Biochemist: The target is the arsenical resistance operon repressor from Corynebacterium, with this sequence: MTSLAPTTSPLDVAQNPGPWRPVSDNPDFDHIVGVFKALADPTRLRLLHLVAQKGCEDVCGLELAEALGVSAPTVTHHMKKLIAMNLVKREQRGKWAYYSVNERLFTCIETLASDIIK

The starting minibinder is: SKAARRKRLRDLQYLLEAVQEAAEKTEQEIERVKRKVARAKAADPGGPAHRGAKIELRFLKSYLFHLQRVIRMFKRAIANV

Predicted complex (target, then binder):
Amino acid sequence: MTSLAPTTSPLDVAQNPGPWRPVSDNPDFDHIVGVFKALADPTRLRLLHLVAQKGCEDVCGLELAEALGVSAPTVTHHMKKLIAMNLVKREQRGKWAYYSVNERLFTCIETLASDIIK
Amino acid sequence: SKAARRKRLRDLQYLLEAVQEAAEKTEQEIERVKRKVARAKAADPGGPAHRGAKIELRFLKSYLFHLQRVIRMFKRAIANV
């Protein structure tokens, strides 16, 4: 099986605002498990791709619901799980929620995995 | 200690299982999107749907590449316990 390198910026996290934030008492272990479990779902993978496809542009939740052919509450449900793992950021702009992803997401996942096995 | 080594093995196995499940789901999505690329190519080669599906496929393959690296890291860590 052949894998391709990511197309996102290779710059390390030292130049990104905000590091990976923990969500539990044992943040590295629980966080990485949570990330893998959040992304072991086809709907959440499709959502993540759609948000990442916009690059630095934000995506409205209504656009996501239409693109996937699901209800807006379904998008909200899945996005909450991605936001809890710090995979997606959410910003409320009036009555619509807008979403974006960290460009270095996959590299950050590798770094977290490397750190937890030290 | 034996207890500490057993705990580390359990933790590493749990991590490995989680990342293997993520990789399996990603492989399933890759196969779905390969079919999407083929269909879009047949309908309109080089069109927006064809290009978009290829971008989706690249995204999934990039994610799988990183997951496979993590899987190798965890397997190596288990072997060294």

All structures and outcomes here are computed predictions, untested by experiment.

The first design changes binder Leu15 to Phe. This leucine, in helix 1, rests against target Phe29 and Ile116. Can you tell me how binding shifts, if at all?

Structural biologist: Predicted binding shifts sharply downward, and the binder can no longer be placed reliably on the target. The ring may be too bulky for the space that leucine occupies. The starting design remains the parent, our best so far.

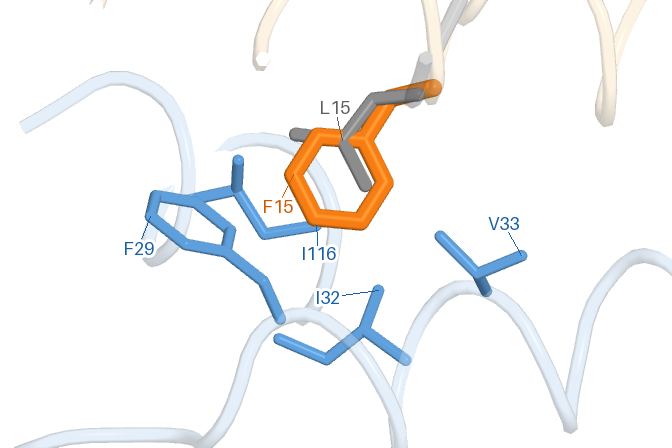
Binder Leu15 to Phe, with the old side chain gray, the new one orange, and target Phe29, Ile32, Val33 and Ile116 blue. Here and below, any dashes link polar atoms that lie close in one sampled model; a bond that most other predictions lack is treated as absent in the text.

Biochemist: Next come binder Ala18 to Leu and Glu21 to Asp in helix 1, with Ser62 to Met in helix 2. The alanine contacts target Phe36, the glutamate grazes target Ala40, and the serine meets target Phe106. How does this alter recognition?

Structural biologist: Recognition is predicted to improve, so all three changes enter the parent. Leu18 reaches target Val33 and Lys37 in place of Phe36, while Asp21 and Met62 keep their predecessors' partners. Binder Leu15 also gains target Ile32, and binder Leu67 and Val70 gain target Ile109. The larger nonpolar side chains probably bury more surface, though no single change can take the credit.

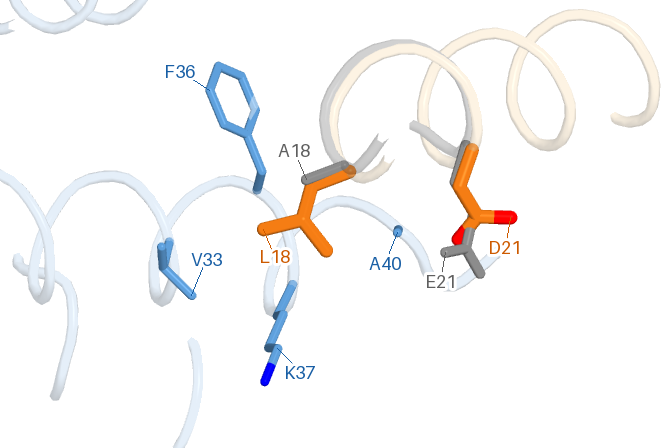
Binder Ala18 to Leu and Glu21 to Asp, beside target Val33, Phe36, Lys37 and Ala40.

Biochemist: Now take binder Arg10 to Glu, Asp21 to Arg and Phe59 to Leu. Arg10 has no consistent partner, Asp21 skims target Ala40, and Phe59, in helix 2, lies against target Leu48, His49 and Phe106. Is this beneficial for engagement?

Structural biologist: No, it is predicted to be highly detrimental, and the parent stays. Leu59 trades the ring's partners for target Ala52, Arg21 settles against target Ala40, and Glu10 remains unengaged. Binder Glu29 also slips from target Pro42 to Leu45. Losing the broad aromatic face is a plausible cause, but the charge reversals could contribute.

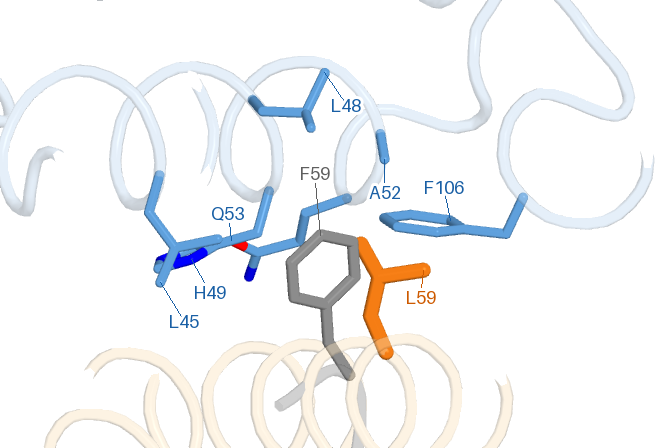
Binder Phe59 to Leu, among target Leu48, His49, Ala52 and Phe106.

Biochemist: Within binder helix 1, consider Leu12 to Lys, Glu29 to Gly and Arg32 to Leu. Leu12 brushes target Ile117. Glu29 contacts target Pro42 and forms a salt bridge with target Arg46, which binder Arg32 also touches despite their like charges. Does this design bind more or less avidly?

Structural biologist: Far less avidly, the prediction suggests, with no dependable bound arrangement, so the changes are dropped. Glycine removes the salt bridge and tends to destabilise helices, which may outweigh any relief from separating the positive charges.

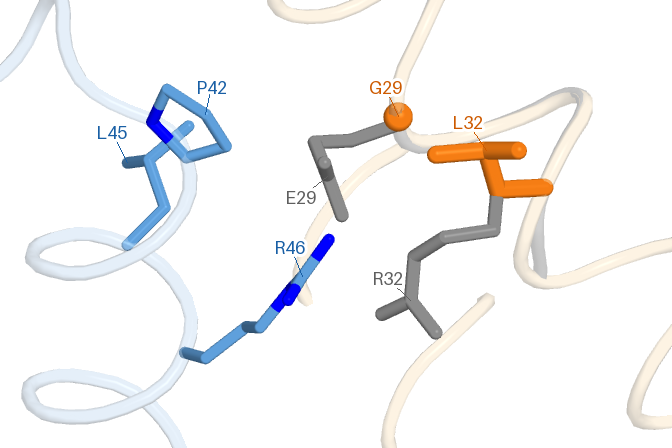
Binder Glu29 to Gly and Arg32 to Leu, overlaid on the parent's pose near target Pro42, Leu45 and Arg46.

Biochemist: In the parent, binder Leu15 touches target Phe29 and Ile32. Does Leu15 to Tyr cost us anything?

Structural biologist: Yes, much of the predicted binding is lost, so leucine stays. Tyrosine keeps those partners and adds target Phe36 and Ile116, while binder Leu67 loses target Ile109. Touching more residues need not mean fitting better. As with phenylalanine, I suspect that a rigid ring crowds this site.

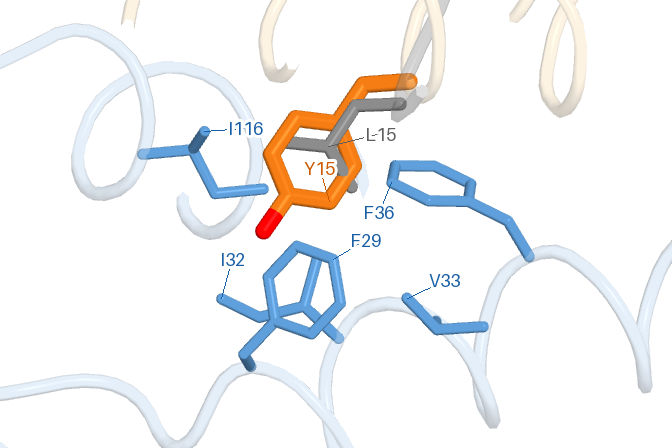
Binder Leu15 to Tyr, with target Phe29, Ile32, Phe36 and Ile116.

Biochemist: Binder Arg8, early in helix 1, hydrogen-bonds to the backbone of target Ile117. How does binding shift, if at all, with Arg8 to Gln?

Structural biologist: Predicted binding hardly shifts. Glutamine makes no lasting contact, and binder Leu67 loses target Ile109. The hydrogen bond seems dispensable, perhaps because water can replace it. The parent keeps arginine.

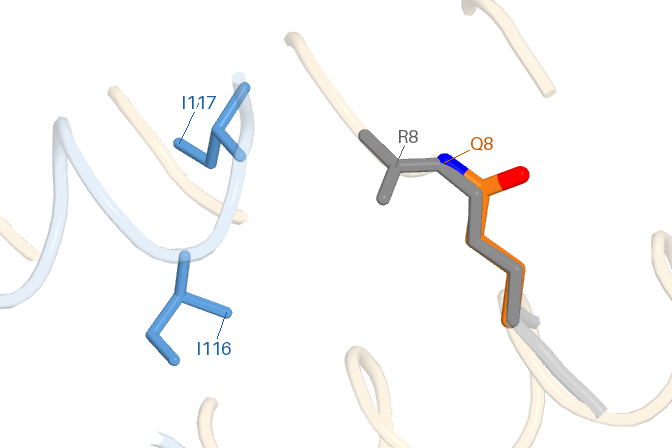
Binder Arg8 to Gln, near target Ile116 and Ile117.

Biochemist: Binder Tyr63, in helix 2, sits among target Leu39, Leu45, Phe106 and Ile109. How does Tyr63 to Leu alter recognition?

Structural biologist: Modelled recognition improves, and this becomes the parent. Leucine retains only target Phe106, and binder Leu67 loses target Ile109, but helix 1 gains: binder Leu18, Ala22 and Glu29 pick up target Phe36, Leu39 and Leu45, respectively. Removing a polar hydroxyl from a greasy patch may help, as may the repacking of the neighbouring helix.

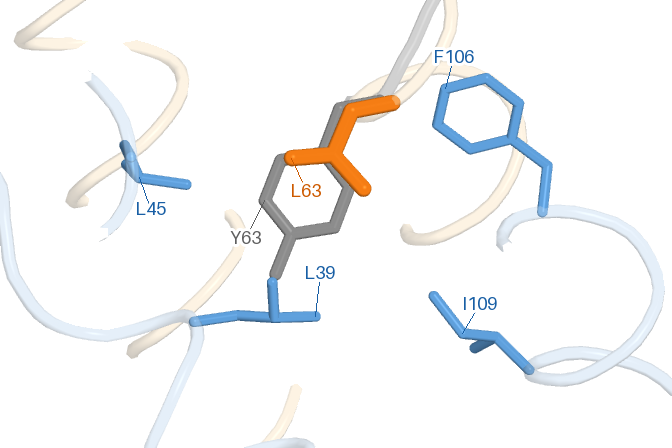
Binder Tyr63 to Leu, with target Leu39, Leu45, Phe106 and Ile109.

Biochemist: Binder Lys61, also in helix 2, has no regular contact with the target. Can Lys61 to Gln be regarded as beneficial?

Structural biologist: No, it is predicted to be inconsequential, and it isn't kept. Glutamine finds no partner either, so the charge here probably matters little.

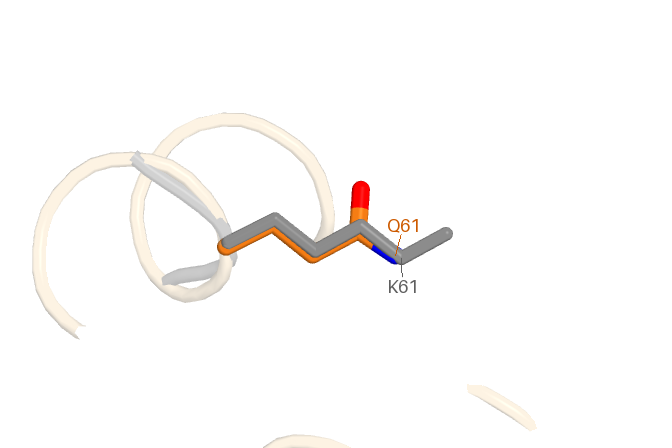
Binder Lys61 to Gln, with the parent overlaid on the new pose and no target residue close enough to draw.

Biochemist: Another design combines binder Leu15 to Phe, Ala22 to Leu and Arg69 to Tyr. Leu15 now contacts target Phe29, Ile32 and Phe36, Ala22 meets target Leu39 and Ala40, and Arg69 forms a salt bridge from helix 2 to target Glu110. Does it bind more or less avidly?

Structural biologist: Much less avidly, by prediction, so the parent stands. Phe15 exchanges target Phe36 for Val33 and Ile116, Leu22 keeps alanine's neighbours, and Tyr69 touches target Glu110 without the salt bridge. Binder Glu29 leaves target Pro42 and Leu45 for His49, suggesting that added bulk displaces helix 1. Phe15 is suspect given its earlier result, but the others may share the blame.

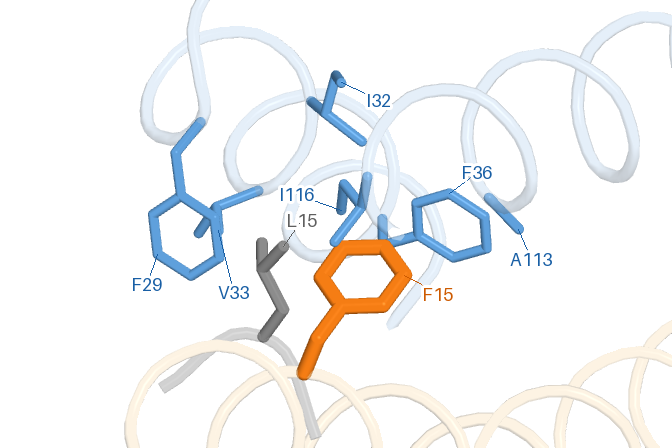
Binder Leu15 to Phe, surrounded by target Phe29, Ile32, Val33, Phe36 and Ile116.

Biochemist: Binder Phe65, in helix 2, makes no persistent target contact. Is there any cost to Phe65 to Tyr?

Structural biologist: No cost; predicted binding holds. Tyrosine is likewise unengaged, so its hydroxyl presumably has little to offer or disturb. The parent is unchanged.

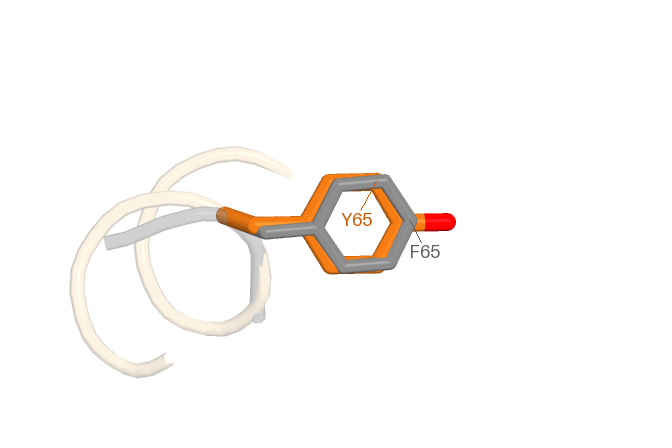
Binder Phe65 to Tyr, with no target residue near enough to show.

Biochemist: Binder Ala3, at the start of helix 1, has no stable partner on the target. Does Ala3 to Lys shift binding either way?

Structural biologist: It doesn't shift appreciably in the prediction, and alanine stays. Lysine seems too remote to engage the target. Binder Tyr14 picks up target Pro22, without evident benefit.

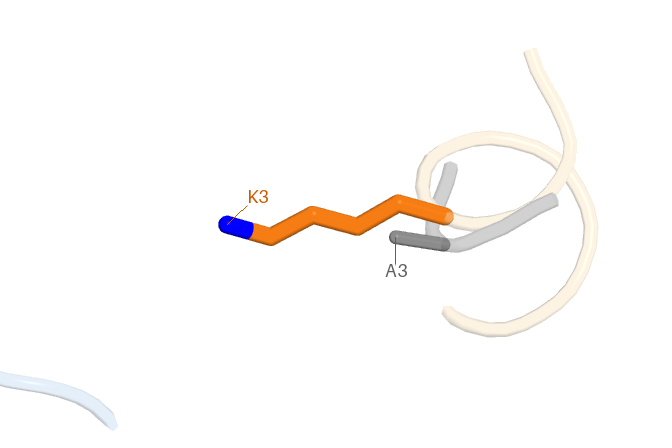
Binder Ala3 to Lys, with the parent overlaid on the new pose and no target residue within drawing range.

Biochemist: Take binder Asp44 to Arg, Met62 to Ser and Leu63 to Phe. Asp44 is a loop residue with no settled target contact, while Met62 and Leu63 both lean on target Phe106. What happens to recognition?

Structural biologist: Computed recognition is essentially unchanged, so we keep the parent. Arg44 stays free, Ser62 only grazes target Phe106, and Phe63 reaches target Leu39, Leu45, Phe106 and Ile109, as tyrosine did. Binder Val70 loses target Phe36. A ring without the hydroxyl may be acceptable here, although gains and losses could be cancelling.

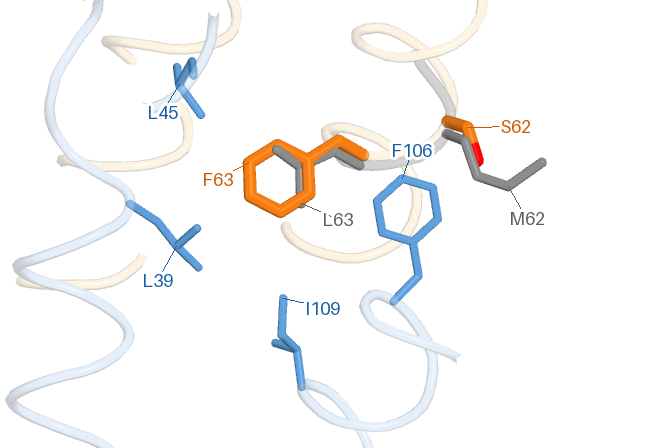
Binder Leu63 to Phe and Met62 to Ser, beside target Leu39, Leu45, Phe106 and Ile109.

Biochemist: What about binder Lys25 to Met, Glu29 to Ile and Leu63 to Val? Lys25, in helix 1, touches target Ala40. Glu29 lies against target Pro42 and Leu45 while pairing with Arg46, and binder Leu63 meets target Phe106. Is the combination beneficial?

Structural biologist: No, it is predicted to be detrimental and is set aside. Met25 adds target Pro42, and Val63 keeps target Phe106. Ile29 retains target Pro42 and Leu45 but loses Arg46. Binder Arg32, Phe59 and His66 also lose their packing against target Arg46, Phe106 and Glu110, respectively. The missing salt bridge may matter, as may valine's shorter reach and poorer fit in a helix.

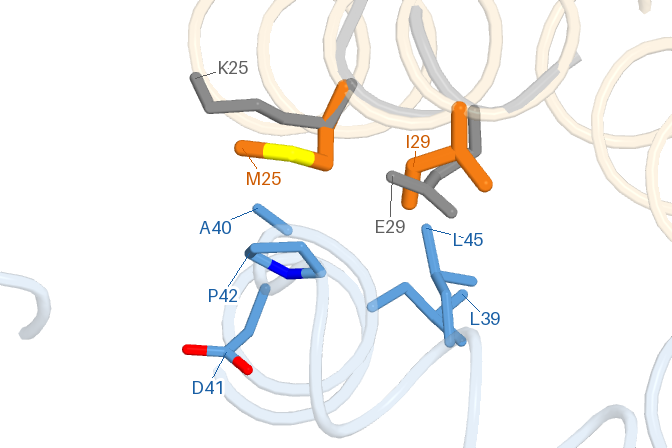
Binder Lys25 to Met and Glu29 to Ile, with the parent overlaid on the new pose near target Ala40, Pro42 and Leu45.

Biochemist: Now consider binder Leu18 to Asn, Glu29 to Arg and Phe59 to Ala. Leu18 covers target Val33, Phe36 and Lys37, the glutamate pairs with target Arg46, and binder Phe59 spans target Leu48, His49, Ala52 and Phe106. Is binding more or less avid?

Structural biologist: It is expected to be far less avid, and no convincing complex emerges, so the parent stays. The design probably strips nonpolar packing from both helices while setting a positive charge against target Arg46. I can't separate those effects.

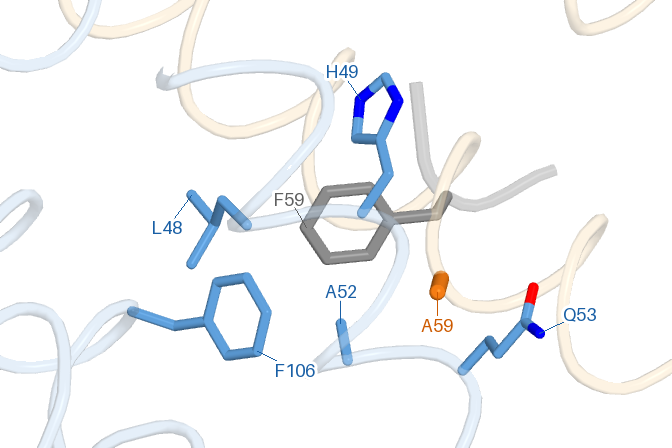
Binder Phe59 to Ala, with target Leu48, His49, Ala52 and Phe106.

Biochemist: Do binder Leu15 to Arg, Glu29 to Ser and Leu63 to Lys cost us anything? Leu15 nestles against target Phe29, Ile32 and Phe36, the glutamate bridges to target Arg46, and binder Leu63 contacts target Phe106.

Structural biologist: Yes, predicted binding falls steeply, leaving no trustworthy placement, and nothing is carried forward. Burying charges in hydrophobic patches is usually expensive, and losing the salt bridge likely compounds that.

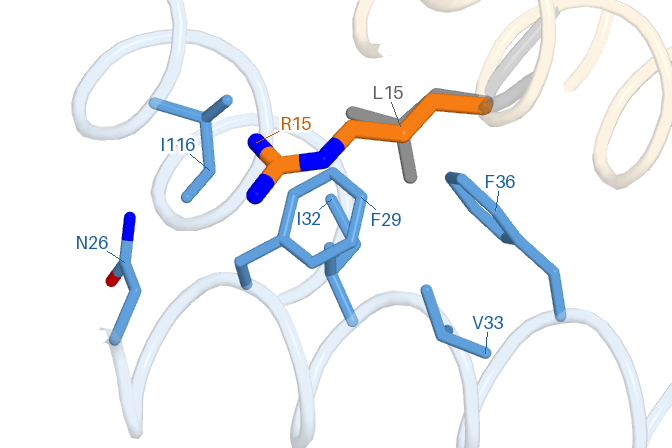
Binder Leu15 to Arg, overlaid on the parent's pose among target Phe29, Ile32, Phe36 and Ile116.

Biochemist: Suppose binder Leu15 to Phe and Arg69 to Tyr accompany Phe74 to Met. The leucine contacts target Phe29, Ile32 and Phe36, the arginine pairs with target Glu110, and binder Phe74, late in helix 2, meets target Phe36, Ala113 and Ile117. How does binding shift, if at all?

Structural biologist: It shifts far downward in the prediction, so the parent is retained. Phe15 swaps target Phe36 for Ile116, Tyr69 loses the salt bridge, and Met74 keeps only target Ile117. Binder Leu18 also leaves target Phe36, and binder Glu29 again moves to target His49. Poorer coverage of target Phe36 could explain part of the decline.

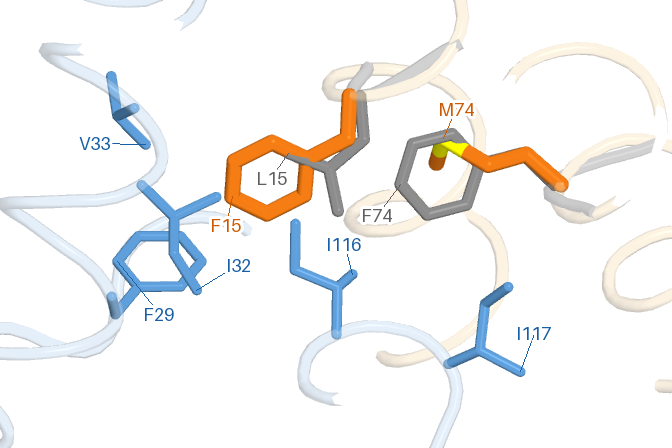
Binder Leu15 to Phe and Phe74 to Met, with the parent overlaid on the new pose near target Phe29, Ile32, Ile116 and Ile117.

Biochemist: Which design comes out best overall?

Structural biologist: The one carrying Ala18 to Leu, Glu21 to Asp, Ser62 to Met and Tyr63 to Leu. Its interface is modelled with confidence, and its predicted binding is far better than the starting design's. Its sequence is: SKAARRKRLRDLQYLLELVQDAAEKTEQEIERVKRKVARAKAADPGGPAHRGAKIELRFLKMLLFHLQRVIRMFKRAIANV

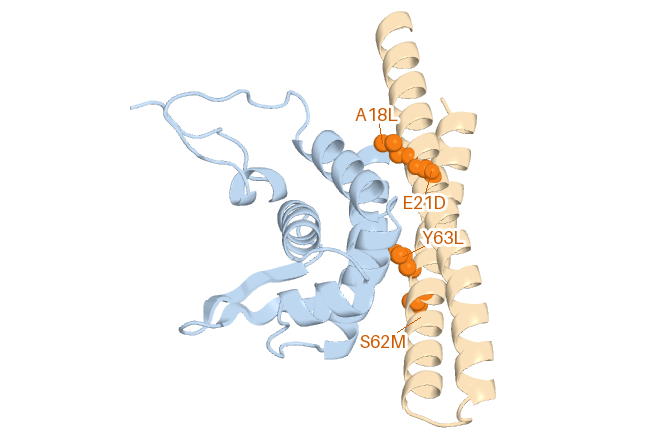
The whole final complex, with the target pale blue, the binder pale orange and side chains that differ from the start as orange spheres.

Biochemist: So what does this target want from a binder?

Structural biologist: The predictions favor two helices presenting a closely fitted nonpolar face. Binder Leu15, Leu18, Val19, Val70 and Phe74 gather around target Phe36, while binder Phe59, Met62, Leu63 and His66 surround target Phe106.

On the binder, the clearest preferences are leucine over either aromatic tried at 15, and leucine over tyrosine at 63, where phenylalanine may be tolerated. The predictions also favor keeping leucine at 18, phenylalanine at 59 and 74, and the salt bridges from Glu29 to target Arg46 and from Arg69 to target Glu110, although that evidence comes from combined changes. The need for methionine at 62 is uncertain, and the changes at 3, 8, 61 and 65 make little difference.

For predicted binding, avoid rings at binder position 15, and be wary of putting charges into the hydrophobic patches, shrinking Phe59 or giving up the negative charge at 29.